The target is HxlR, a bacterial transcriptional activator of the helix-turn-helix type. Its site for this 67-residue minibinder spans helices, strands and nearby loops, and is met by the binder's third and fourth helices.

Target sequence: MDRTMILDAYDPQCPIRNILARMSDKWSLLVIYTLSQIEKMRFGDLRRAIPDISQKMLTVTLRTLEEDGFVTRTIYPEVPPRVEYALTIRAHSLLPHIQSLIVWAKENMEPIICDRKKAAGGKR

Starting binder: GMSEEEIREGVRAAKTPKEQLAFLRRLKRANPNFVDNLDLVVEVAKEQFDDETMDEIEQIVDYVDIQ

The structures and binding effects described here are all computed predictions, not measurements. Each variant makes one edit to the parent, meaning the best design so far.

The binder's D62 rests against target F43 and Y85 and hydrogen bonds to Y85. What does D62N do? Predicted affinity is far lower, so D62 stays. The variant cannot be placed reliably on the target. Since asparagine is nearly the same shape as aspartate, the negative charge may be what matters.

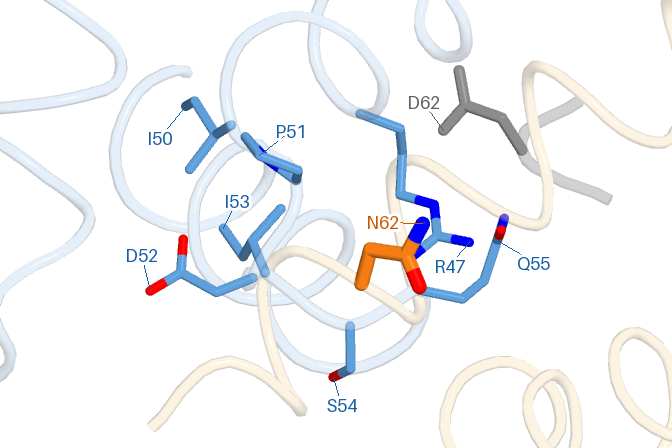
D62N is overlaid on the parent's pose near target R47, S54 and Q55, with the old side chain gray, the new one orange and target residues blue. Dashes in these pictures mark polar contacts in a single prediction; the text goes by what most predictions agree on, which may be fewer bonds.

How does Q59K fare, given that the binder's Q59 touches target R42? It scores far below the parent. Its binding geometry is uncertain, but a lysine next to that arginine would plausibly be repelled.

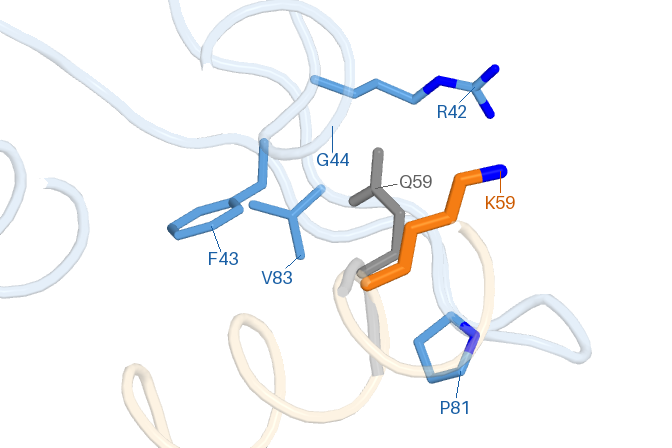
Q59K is shown with target R42, F43, G44, P81 and V83.

Binder L38 lies against target Q55 and T59. What follows from L38Q? The edit is expected to enhance affinity greatly, and this variant becomes the parent. Glutamine keeps both contacts and adds a hydrogen bond to T59, so its amide probably suits these polar neighbors better than leucine's hydrocarbon does.

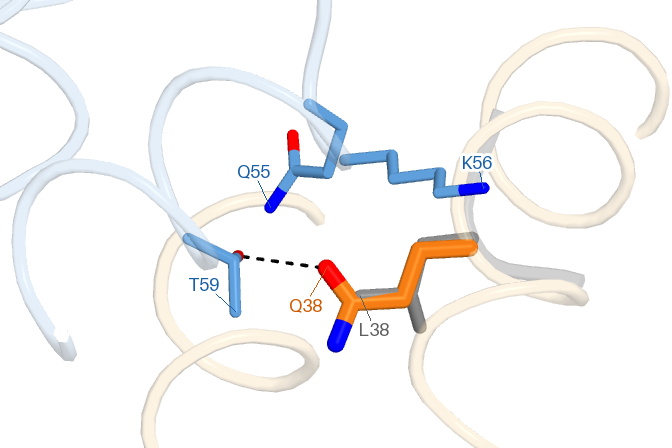
L38Q is shown with target Q55, K56 and T59.

In this parent, I66 contacts R73 and V83 on the target's strands. Where does I66Q rank? It scores below the parent, which keeps I66. Glutamine still reaches R73 but loses V83, suggesting that nonpolar contact with the valine is useful, although several other contacts also shift.

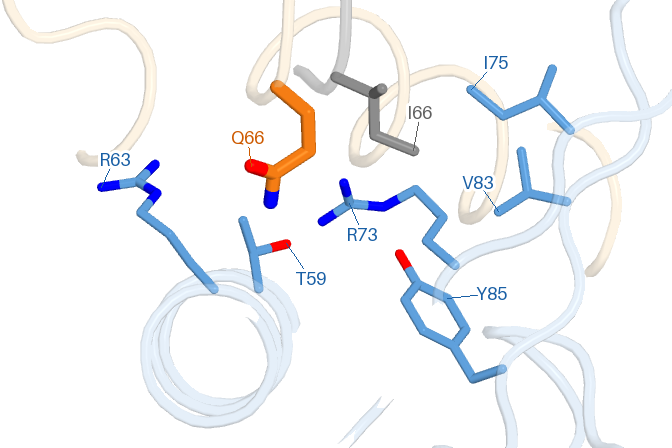
I66Q appears among target residues including R73, I75, V83 and Y85.

What if Q38F replaces the binder glutamine that touches target Q55 and hydrogen bonds to T59? Predicted affinity is lower, and Q38 remains. The ring lies against target Q55, K56 and T59 but cannot make the hydrogen bond. Broader contact apparently does not repay that loss.

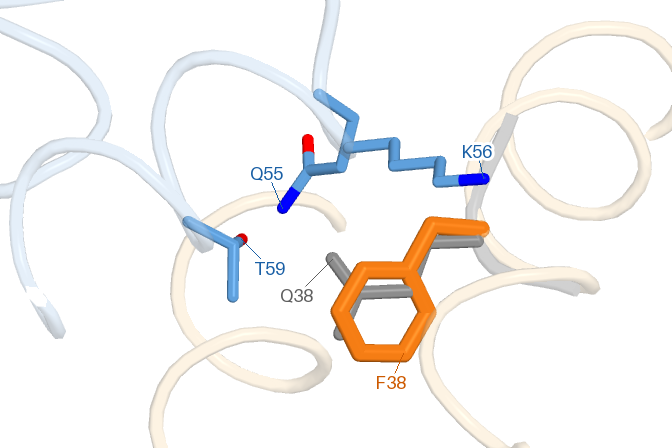
Q38F is drawn beside target Q55, K56 and T59.

Back at binder D62, with its contact to target F43 and hydrogen bond to Y85, how does D62M compare? It is expected to reduce affinity sharply and is not kept. Methionine touches target F43, V83 and Y85, but the hydrogen bond is gone. Together with D62N, this suggests that the position needs a carboxylate despite its aromatic surroundings.

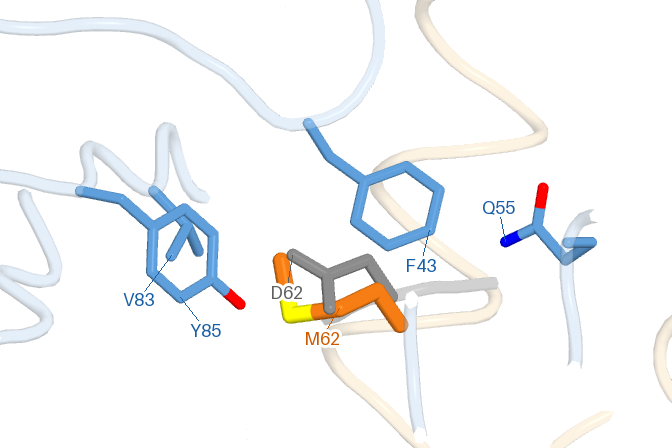
D62M is shown with target F43, Q55, V83 and Y85.

I66S puts a small polar side chain where the binder's isoleucine meets target R73 and V83. What is the effect? The variant scores below the parent and is set aside. Serine hydrogen bonds to R73, and binder D62 gains a salt bridge to the same arginine. Yet V83 is lost, as with I66Q, again pointing to the value of hydrophobic contact here.

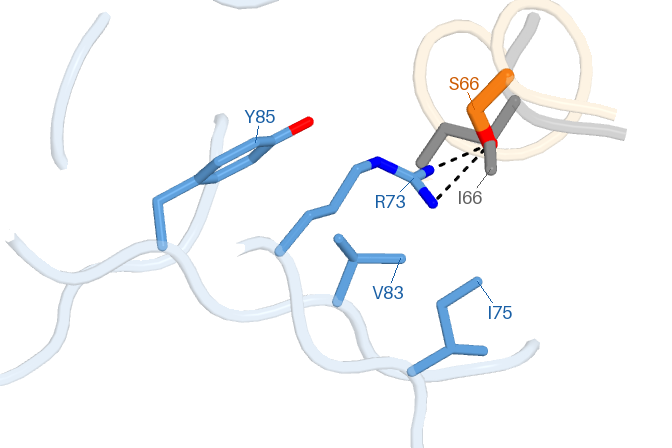
I66S is shown with target R73, I75, V83 and Y85.

Binder E58 forms salt bridges with target R47 and R48, and its backbone hydrogen bonds to target Q55. What happens with E58K? Predicted affinity is much lower, so E58 is retained. No dependable model of the complex emerges, but reversing the charge likely turns two attractions into repulsions.

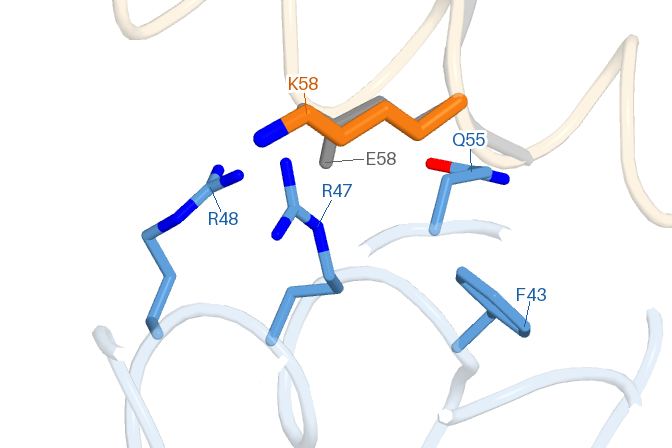
E58K is overlaid on the parent's pose, with target F43, R47, R48 and Q55.

The binder's V61 sits against target Q55. How does V61Y do? It scores far below the parent, and valine stays. Tyrosine only grazes Q55, and two hydrogen bonds disappear, from the binder's E58 backbone to target Q55 and from binder Q59 to target R42. The ring may be too large to fit without disturbing its neighbors.

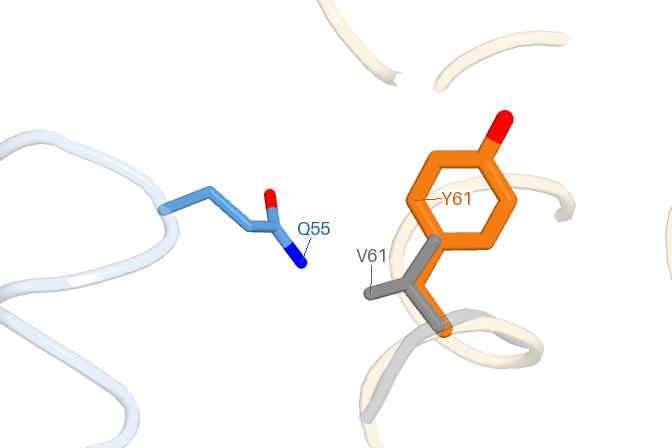
V61Y is drawn beside target Q55.

Binder D55 makes a salt bridge with target R48. What comes of lengthening it by one carbon with D55E? Predicted affinity is higher, and the edit joins L38Q in a new parent. Glutamate gives up the salt bridge, rests on target G44 and comes near the like-charged target D45. The G44 contact may help, but these changes do not readily explain the gain.

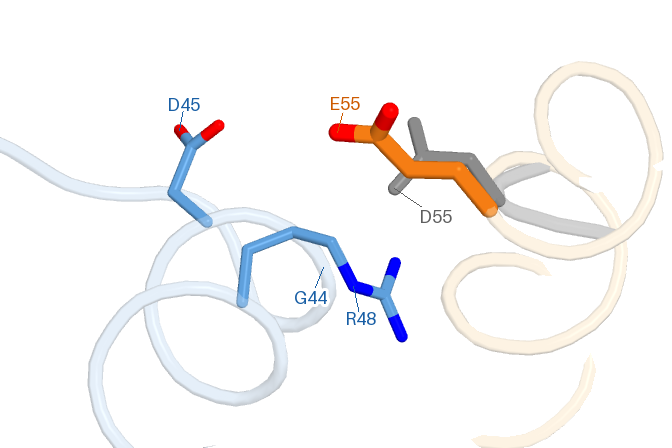
D55E is shown with target G44, D45 and R48.

The binder's D39 hydrogen bonds to target S54 and to the backbone of target Q55 and K56. What does D39S do? It is expected to reduce affinity greatly, leaving the parent in place. Serine holds no consistent contact, and the binder adopts a different pose. The aspartate's hydrogen bonds probably fix the third helix in position.

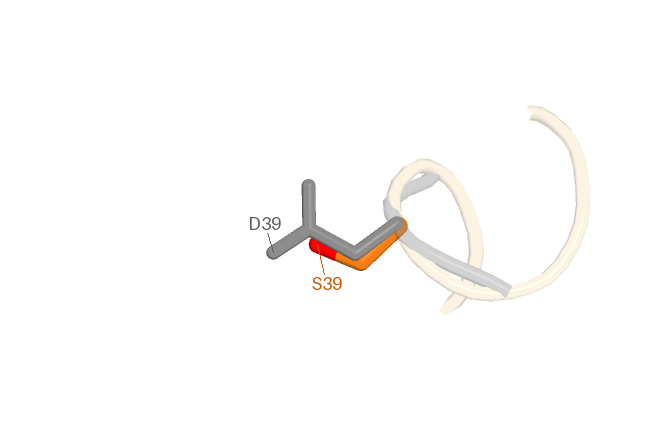
D39S is shown with the parent overlaid on the variant's pose, and no target residue is near enough to draw.

Where does D65A rank, given the salt bridge between binder D65 and target R63? It scores below the parent, so D65 stays. Alanine's backbone hydrogen bonds to R63, and contacts rearrange elsewhere, including loss of the bond from binder D39 to target S54. The charge pair seems to be worth more than what replaces it.

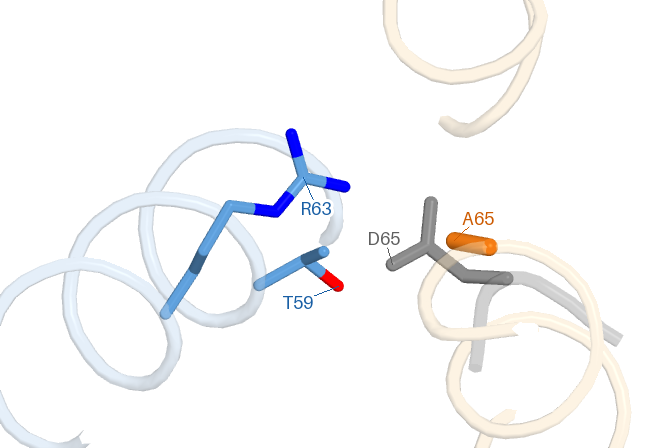
D65A appears with target T59 and R63.

Binder E58 still pairs with target R47 and R48 and touches target Q55. How does E58R compare? Predicted affinity is far lower, and the edit is dropped. Arginine adds a hydrogen bond to Q55, but loses both salt bridges and brings positive charge close to R47. As with E58K, charge reversal is the likely cause.

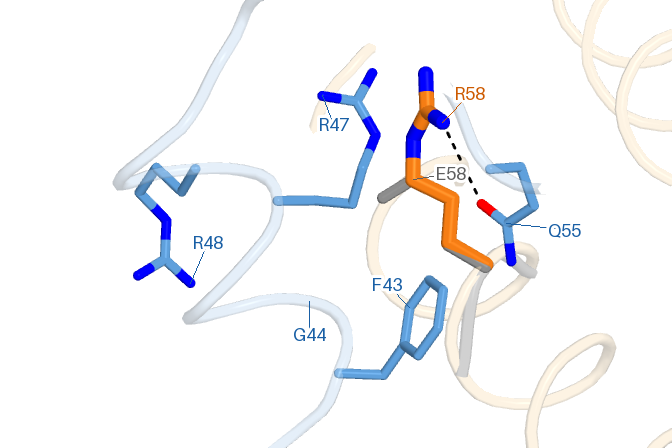
E58R is shown with target F43, G44, R47, R48 and Q55.

The binder's V42 also leans on target Q55. What is the effect of V42L? It is expected to reduce affinity, so V42 is kept. Leucine retains the Q55 contact, leaving no clear local explanation. Its extra bulk may nudge the interface, since binder D39 no longer rests against target K56 and binder E55 leaves target G44.

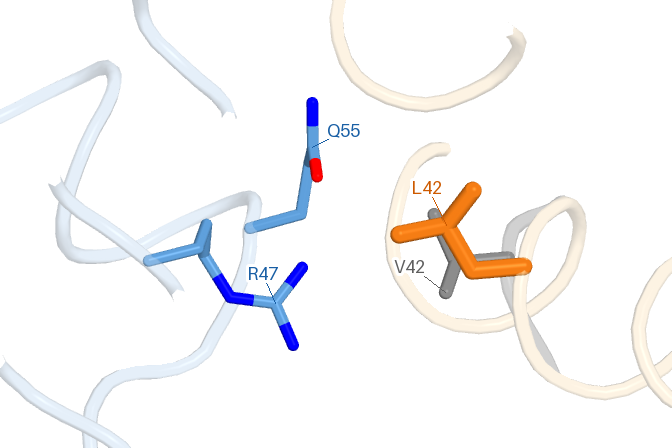
V42L is drawn with target R47 and Q55.

Binder V35 touches target T59. How does V35W fare? It scores far below the parent and is not carried forward. Tryptophan contacts target K56 and V60 instead of T59, suggesting that the large ring cannot occupy the spot that valine fills.

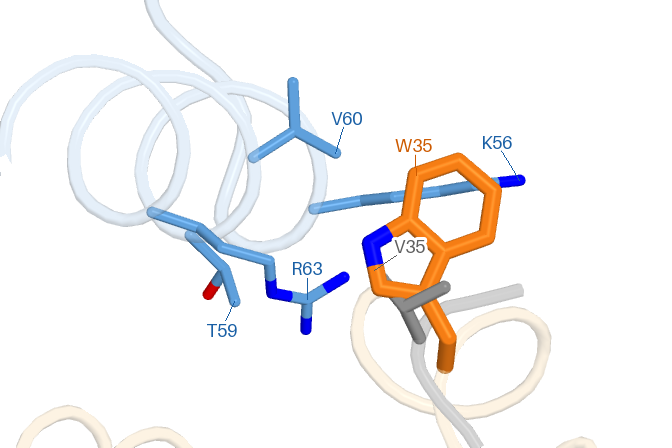
V35W is shown with target K56, T59, V60 and R63.

What happens when D36Y replaces the binder aspartate that forms a salt bridge with target K56? Predicted affinity is much lower, and D36 remains. Tyrosine lies against the lysine but offers no countercharge, which probably accounts for the drop.

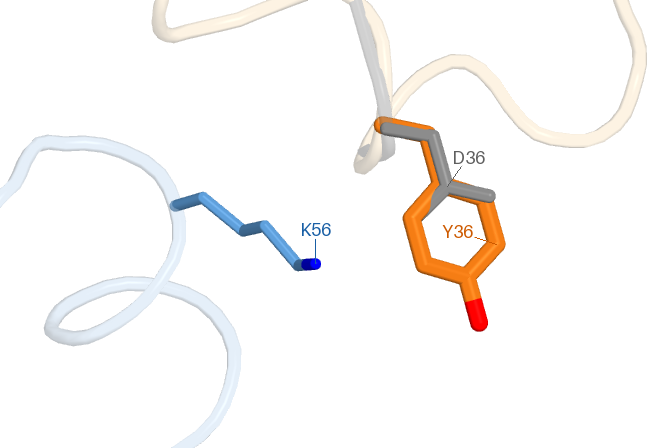
D36Y is drawn beside target K56.

The best design overall carries L38Q and D55E, and its predicted affinity is far higher than that of the starting binder. Its interface is modeled with confidence.

Final binder: GMSEEEIREGVRAAKTPKEQLAFLRRLKRANPNFVDNQDLVVEVAKEQFDDETMEEIEQIVDYVDIQ

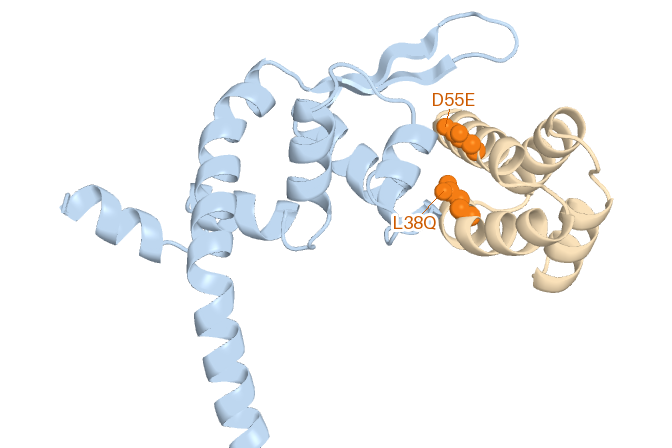
The final complex shows the target in pale blue and the binder in pale orange, with the side chains from L38Q and D55E as orange spheres.

Against this target, the predictions favor acidic binder residues facing the basic ones: D36 for target K56, E58 for target R47 and R48, and D65 for target R63. Two more binder aspartates appear to be hydrogen-bonding anchors, D39 at target S54 through K56 and D62 at target Y85. Glutamine is preferred at binder position 38, where it can hydrogen bond to target T59, and glutamate ranks above aspartate at binder position 55 for less clear reasons.

The favored nonpolar contacts are compact, with valines at binder positions 35, 42 and 61 around target Q55 and T59, and isoleucine at binder position 66 reaching target V83. The predictions argue against positive charge at binder positions 58 and 59, against enlarging those valines or making position 66 polar, and against trading the polar interactions of D36, Q38 or D62 for hydrophobic bulk.